# Fitting a nanobody to a Rieske domain surface

A surface that mixes hydrocarbon, charge and exposed backbone poses a chemical problem: a binder must cover the nonpolar parts without depriving the polar ones of partners. The site studied here, on a Rieske domain-containing protein from Mycoplasmatota, spread these features over helix, strands and loops. All structures were predicted, and all binding outcomes were computed from their interfaces rather than measured.

Target sequence: MLNYVMEYSELVKSFKKIVEIDGHKILVVLLADQVYAIHDRCTHLGASLSKGTLEDKSVTCKSHGAKFDLQSGEVLDKAHVGFIKMPTKKTVTYQTKVENGKVYIEL

Starting nanobody: DVQLVESGGGLVQAGGSLRLSCAASGFTFSGQTMYWGRQAPGKGREWVSGISKNSRYAAYASSVKGRFTISRDNAKNTLYLQMNNLKPEDTALYYCAKQGRIDAEEDDPAKHLYWGQGTQVTVSS

Predicted complex (target, then binder):
Amino acid sequence: MLNYVMEYSELVKSFKKIVEIDGHKILVVLLADQVYAIHDRCTHLGASLSKGTLEDKSVTCKSHGAKFDLQSGEVLDKAHVGFIKMPTKKTVTYQTKVENGKVYIEL
Amino acid sequence: DVQLVESGGGLVQAGGSLRLSCAASGFTFSGQTMYWGRQAPGKGREWVSGISKNSRYAAYASSVKGRFTISRDNAKNTLYLQMNNLKPEDTALYYCAKQGRIDAEEDDPAKHLYWGQGTQVTVSS
């Protein structure tokens, strides 16, 4: 089901927004003119990914550096302290659509 | 190397027009949302306008809406800003920009941009 989120022009300016749809907190981002939607909580310890670094189709969690692909949710780098890697599960992503200047997310 | 080189600035009387250009290299220009920003004397950099990769969507700061028009030519890797009905408060160093790294602790959207070298626009009364 498509869910209206925001005007595309707002996302062009702000680059990111957290939305809640049916109890899911979803981070919506614009990177390189592509809209991505990812579950907001890091799978390692639940930190908000909106507080992480967004770059190169990825988000890096602020806490222990877990890195996720924004399209697939796959783990690009596990949570770590120095050289010690910790178990890190992939996360959920959502399909997005931009139509008539409006951003939608499909649940 | 990402390079953004602005040109077309100058001195113009209030009510006048200028067209700024930005030559882009070192990245896939046609795949990026592109931006104009400006920095007035004694102030921080501010966002002015943005345009999607296919020119389908554009956004403007309220202070310039209706007077400025952003455009791009993807075949020439060039971004433009047409500035009409210029006012003294438009006096600033104007920068072309692309999205850079987005840091969580920064709320100012302008600080998430990779900025060019700038071209000076001076509007006399």
């Amino acid at each position: 089901m498509l869910n209206y989120v925001m005007e595309y022009s707002e996302l062009v300016k702000s680059f990111k927004k957290i939305v809640e749809i049916d109890g899911h907190k979803i981070l919506v981002v614009l990177l390189a003119d592509q809209v991505y939607a990812i579950h907001d909580r890091c799978t390692h310890l639940g930190a908000s990914l909106s507080k992480g670094t967004l770059e190169d189709k990825s988000v890096t969690c602020k806490s222990h550096g877990a890195k996720f692909d924004l399209q697939s949710g796959e783990v690009l780098d596990k949570a770590h302290v120095g050289f010690i890697k910790m178990p890190t599960k992939k996360t959920v992503t959502y399909q997005t659509k931009v139509e008539n200047g409006k951003v939608y997310i499909e649940l | 190397d990402v390079q953004l080189v602005e040109s077309g600035g100058g001195l113009v009387q209030a009510g006048g027009s200028l067209r700024l250009s930005c030559a882009a290299s070192g990245f896939t220009f046609s795949g990026q949302t592109m931006y104009w920003g400006r920095q007035a004397p004694g102030k921080g950099r501010e966002w002015v306008s943005g345009i999607s990769k296919n020119s389908r969507y554009a956004a403007y700061a309220s202070s310039v809406k209706g007077r400025f028009t952003i455009s791009r030519d993807n075949a020439k890797n060039t971004l433009y800003l047409q500035m009409n009905n210029l006012k003294p408060e438009d006096t600033a160093l104007y920068y072309c920009a692309k999205q850079g790294r987005i840091d969580a602790e920064e709320d100012d959207p302008a600080k998430h941009l990779y900025w060019g070298q700038g071209t000076q626009v001076t509007v006399s009364s």

Numbering is sequential along each chain and follows no antibody scheme. Initially, the binder's CDR1 and CDR2 loops met target Y8, V12, F15 and D33, while CDR3 reached from target F15 to the backbone of G52 and L54. Each trial changed the running best, beginning with this nanobody.

## 1. D103N + A104L

D103N + A104L, in CDR3, was predicted to boost binding greatly and became the running best. Binder L104 kept alanine's backbone hydrogen bond to target G52, added one to K16, and reached S50 and L54. Position 103 remained peripheral, while binder D107 gained a salt bridge to target K16. Leucine probably filled space that alanine left open, although neither change was tested alone.

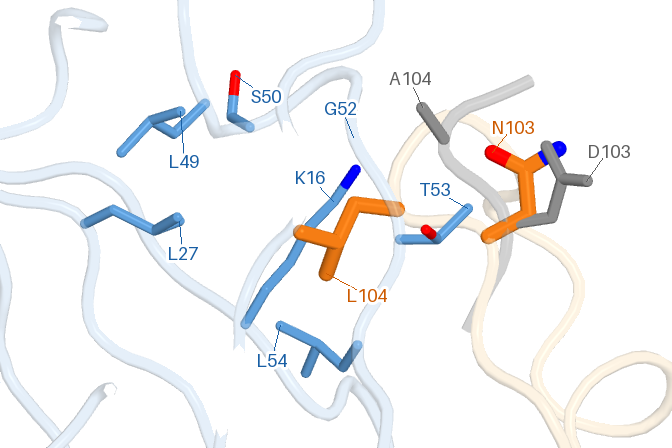
A104L and D103N near target K16, G52 and L54, with old side chains gray, new ones orange and target residues blue. Here and below, any dashes link polar atoms that lie close in one sampled model; the discussion ignores those that don't recur across predictions.

## 2. S52K + Y57H

With S52K + Y57H, in CDR2, predicted affinity fell sharply. The lysine settled against target Y8 and D33, but the smaller histidine ring lost tyrosine's contact with target G101. Elsewhere, binder Y35 lost its hydrogen bond to the backbone of target V12, and the new salt bridge disappeared, suggesting a disturbance beyond CDR2.

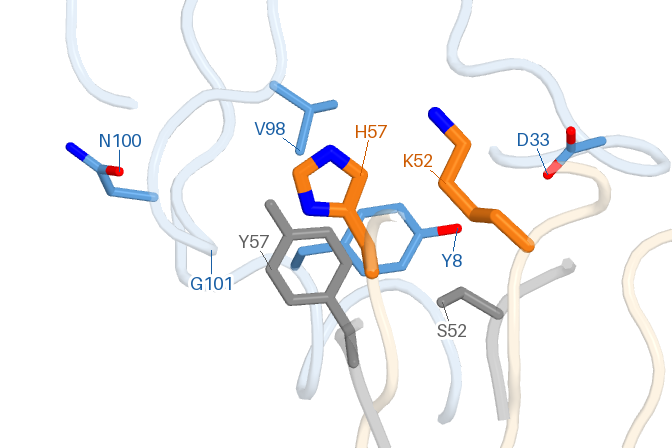
Y57H and S52K beside target Y8, D33, V98 and G101.

## 3. G31Y + Y57G + A58D

G31Y + Y57G + A58D ranked lower than the running best. Binder positions 31 and 58 only grazed the target before and after. Glycine at 57 removed the ring that had covered target Y8, V98 and G101, a plausible source of the decline.

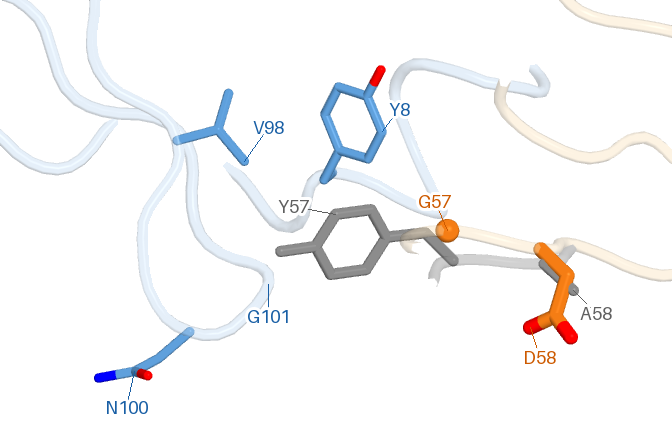
Y57G and A58D with target Y8, V98, N100 and G101.

## 4. I51W + Q99F

I51W + Q99F was predicted to be severely damaging, and the complex could not be modelled reliably. Binder I51 had lain at the margin, whereas Q99, in CDR3, had hydrogen-bonded to the backbone of target L30 and A32. A phenyl ring cannot make those bonds, though the bulky tryptophan may also have disturbed CDR2.

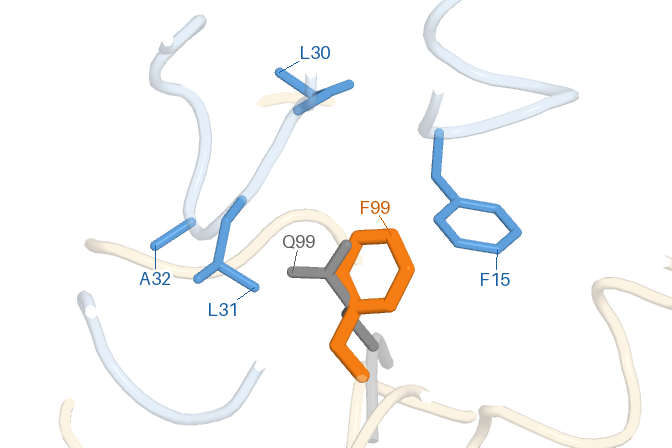
Q99F near target F15, L30, L31 and A32.

## 5. T33Q + G50P + D107N

The modelled interface deteriorated greatly with T33Q + G50P + D107N. Binder Q33 touched target D33 without threonine's hydrogen bond, and N107 reduced the salt bridge with target K16 to a hydrogen bond. Proline met target V12, but binder Y35 lost its bond there and Y57 left target V98 and G101. The cost may have been shared among these losses.

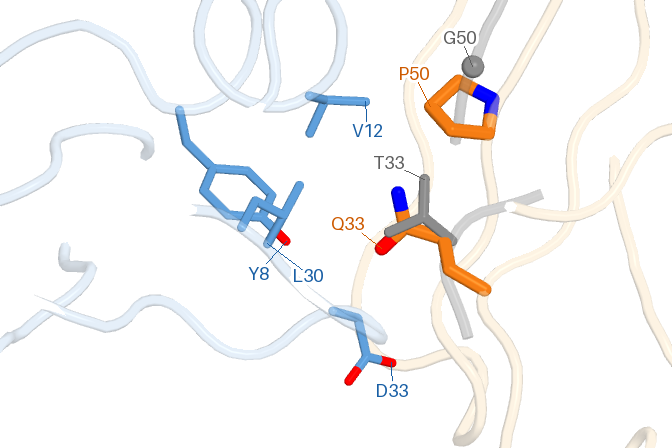
T33Q and G50P beside target Y8, V12 and D33.

## 6. Y35V + E105R

Y35V + E105R was predicted to diminish binding. In CDR1, valine maintained none of tyrosine's contacts with target V12 and F15. In CDR3, arginine stayed beside target K51 and K62, but replaced the salt bridge to K62 with a pairing of like charges. Either effect could have accounted for the result.

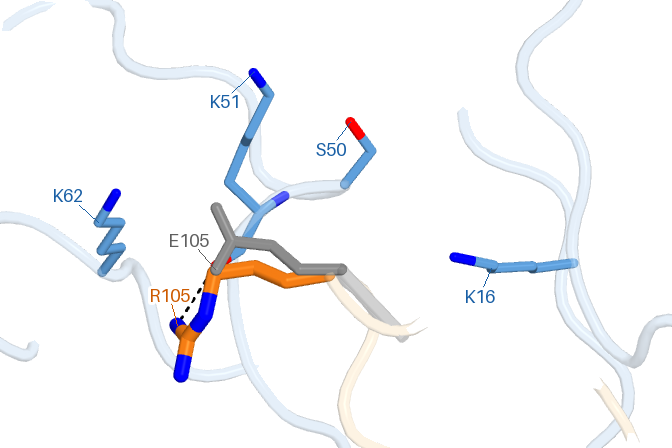
E105R with target K16, S50, K51 and K62.

## 7. I102T + L104W

I102T + L104W ranked far lower than the running best. Binder I102 had rested against target F15 and L54 and paired with the L54 backbone; the smaller, polar threonine gave up that hold. Tryptophan preserved the hydrogen bonds at 104 but lost target S50. This stretch of CDR3 seemed to depend on well-fitted hydrophobic side chains.

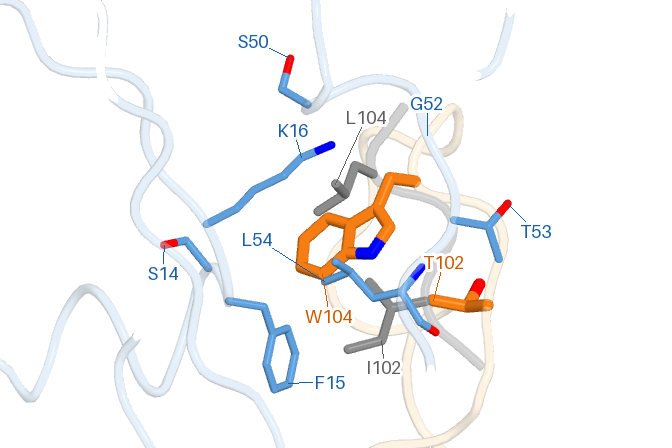
L104W and I102T near target F15, K16, G52 and L54.

## 8. Q32Y + T33V + L113F

Predicted affinity rose with Q32Y + T33V + L113F, and all three changes were carried forward. In CDR1, tyrosine lay against target A32, while valine traded a hydrogen bond to target D33 for packing against V12 and D33. In CDR3, phenylalanine engaged target F15, which leucine had only brushed. Binder G31 also gained a backbone hydrogen bond with target D33. Broader nonpolar coverage probably helped.

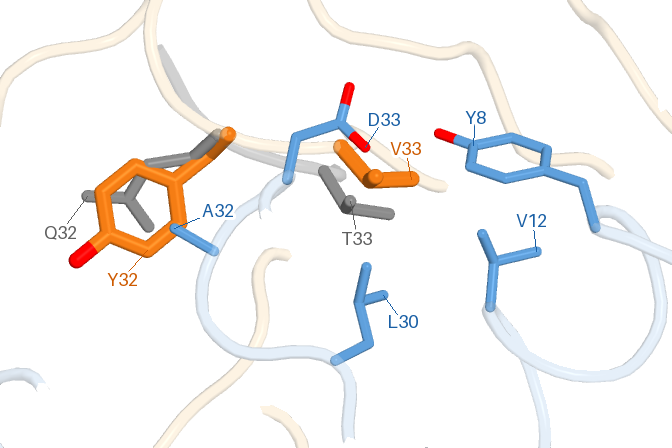
T33V and Q32Y beside target V12, A32 and D33.

## 9. G31D + F113L

G31D + F113L was predicted to be damaging. Aspartate lost glycine's backbone bond to target D33 and brought a negative charge near that acidic residue. Leucine still contacted target F15, though perhaps less effectively than an aromatic ring. The two effects could not be separated.

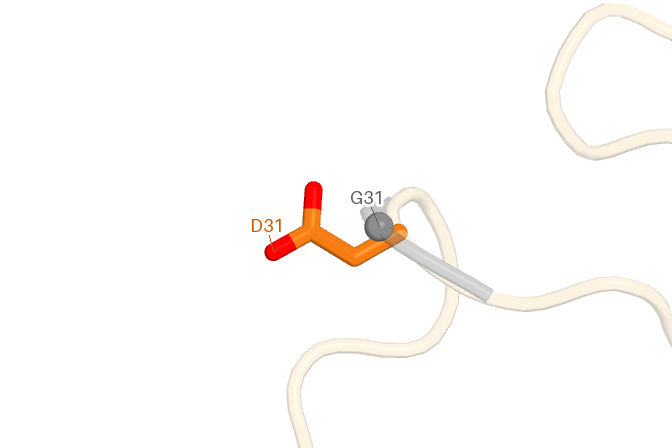
G31D, with no target residue close enough to be drawn.

## 10. Y57F + F113P

After Y57F + F113P, predicted affinity fell steeply, and no dependable binding arrangement emerged. Phenylalanine removed the hydroxyl from a side chain that had spanned target Y8, V98, N100 and G101. Proline removed the aromatic partner of target F15 and may have distorted the end of CDR3, so the hydroxyl's importance remained unknown.

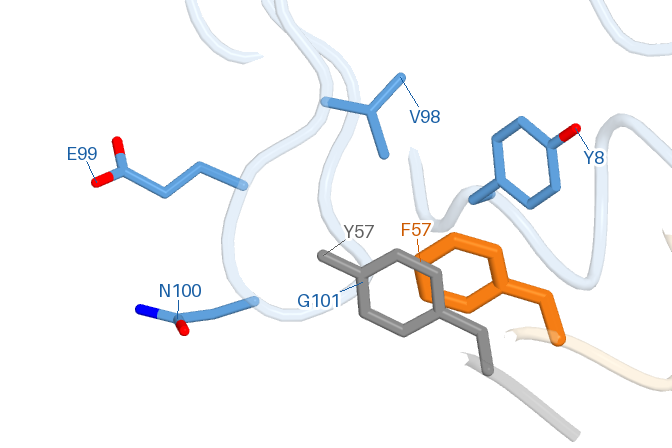
Y57F with target Y8, V98, N100 and G101.

## 11. Q99E + H112N

The modelled interface improved with Q99E + H112N, which became the running best. Binder E99 kept contact with target F15 and a hydrogen bond to the A32 backbone, but released L30 and L31; N112 lost histidine's contact with target F15. These local losses did not explain the gain. Nearby, however, binder R101 settled onto target T53 and E55, and L104 reached target F15, so CDR3 may have seated more favorably.

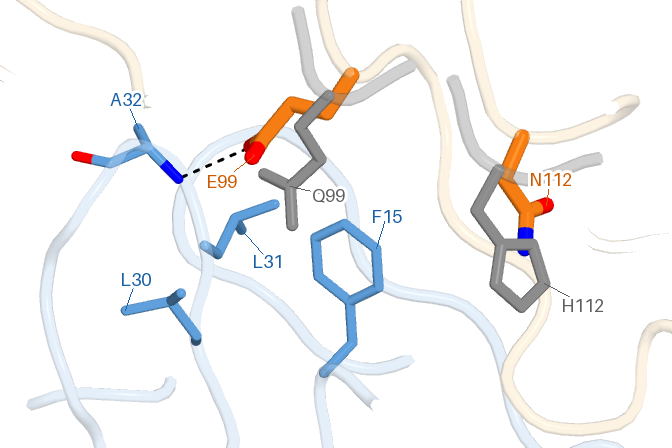
Q99E and H112N near target F15, L30, L31 and A32.

## 12. Y32Q + E99Q

Y32Q + E99Q, which restored two starting residues, ranked lower. Binder Q32 still touched target A32, and Q99 recovered its contacts with target L30 and L31. Yet binder R101 lost its packing against target E55, and L104 withdrew from target F15. This mirrored the preceding trial, suggesting that glutamate at 99 influenced the rest of CDR3, although losing the tyrosine may also have mattered.

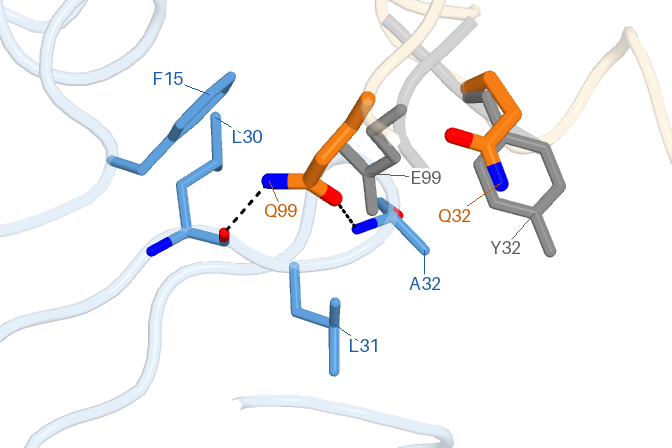
E99Q and Y32Q beside target F15, L30, L31 and A32.

## 13. Y35A + S52K + Y57F

Y35A + S52K + Y57F was predicted to diminish binding greatly, leaving the nanobody's placement uncertain. Alanine could not reproduce tyrosine's hydrogen bond to the backbone of target V12, and both CDR2 changes altered residues that had lain against target Y8. No single cause could be identified.

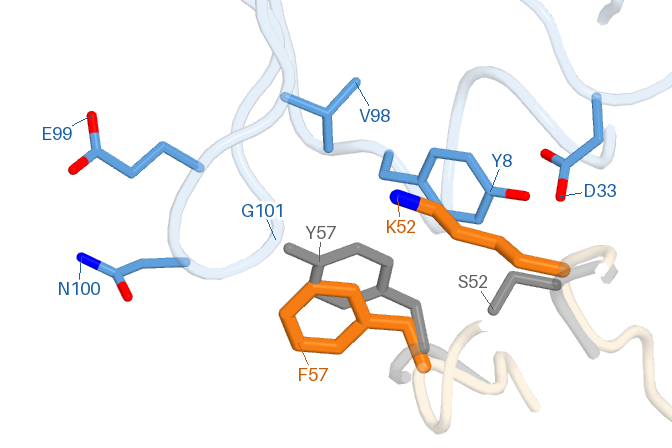
Y57F and S52K laid onto the earlier design's pose, near target Y8, D33 and V98.

## 14. R101Y + L104F

R101Y + L104F ranked far lower and yielded no trustworthy model of the complex. Tyrosine lacked the charge with which binder R101 had paired with target E55. Phenylalanine, larger and flatter than leucine, may have fitted poorly among target F15, K16 and L54.

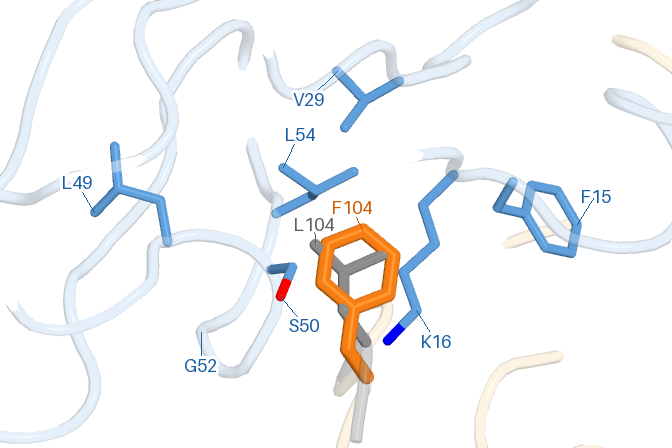
L104F with target F15, K16, S50, G52 and L54.

## 15. V33K + E99Y

V33K + E99Y was predicted to be highly damaging, and the new contacts could not be established. Lysine put a long, charged side chain where binder V33 had met the hydrocarbon of target V12. Tyrosine may have crowded the space where binder E99 had bonded to the backbone of target A32.

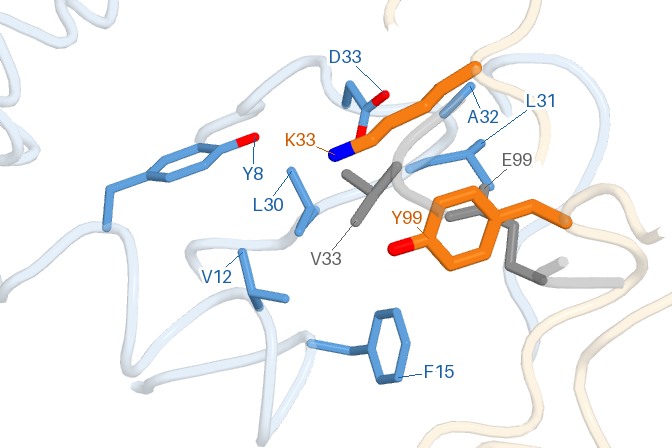
E99Y and V33K near target V12, F15, A32 and D33.

## 16. K53R + E99L + R101N

With K53R + E99L + R101N, predicted affinity fell greatly and the binding geometry was unresolved. Arginine conserved the charge of binder K53, which had adjoined target D33. Leucine, however, could not supply a side-chain hydrogen bond to target A32, nor asparagine a salt bridge to target E55, making the CDR3 changes the likelier causes.

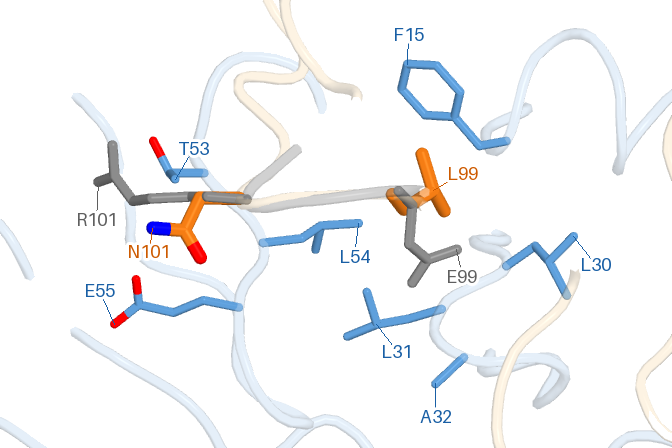
R101N and E99L beside target F15, A32, T53 and E55.

## What the predictions favored

The overall best design came from trial 11 and ranked far higher than the start, with a confidently predicted interface. It carried Q32Y + T33V + Q99E + D103N + A104L + H112N + L113F.

Final nanobody: DVQLVESGGGLVQAGGSLRLSCAASGFTFSGYVMYWGRQAPGKGREWVSGISKNSRYAAYASSVKGRFTISRDNAKNTLYLQMNNLKPEDTALYYCAKEGRINLEEDDPAKNFYWGQGTQVTVSS

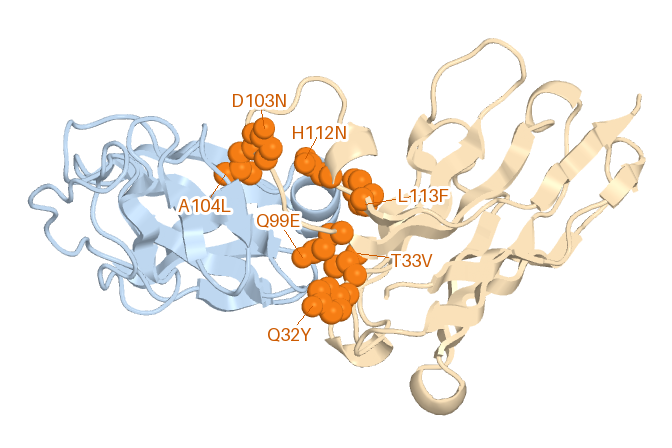
The whole final complex, with the target pale blue, the binder pale orange and side chains that differ from the start as orange spheres.

Because changes always came in groups, individual preferences remained inferences. The predictions favored aliphatic side chains at binder positions 102 and 104, against target F15 and L54, with backbone pairing to target G52 and L54 intact. They also favored valine at 33 against target V12, and aromatic rings at binder positions 32, 35, 57 and 113, facing target A32, V12, Y8 and F15 respectively.

Among polar contacts, the favored design had binder Y35 and E99 bonded to target backbone, K53 bonded to target D33, and R101 and E105 paired with target E55 and K62. The predictions argued against shrinking binder Y35 or Y57, making 102 polar, reversing the charge at 105, introducing proline at 50 or 113, and placing hydrophobic bulk at 99 or an aromatic ring at 104.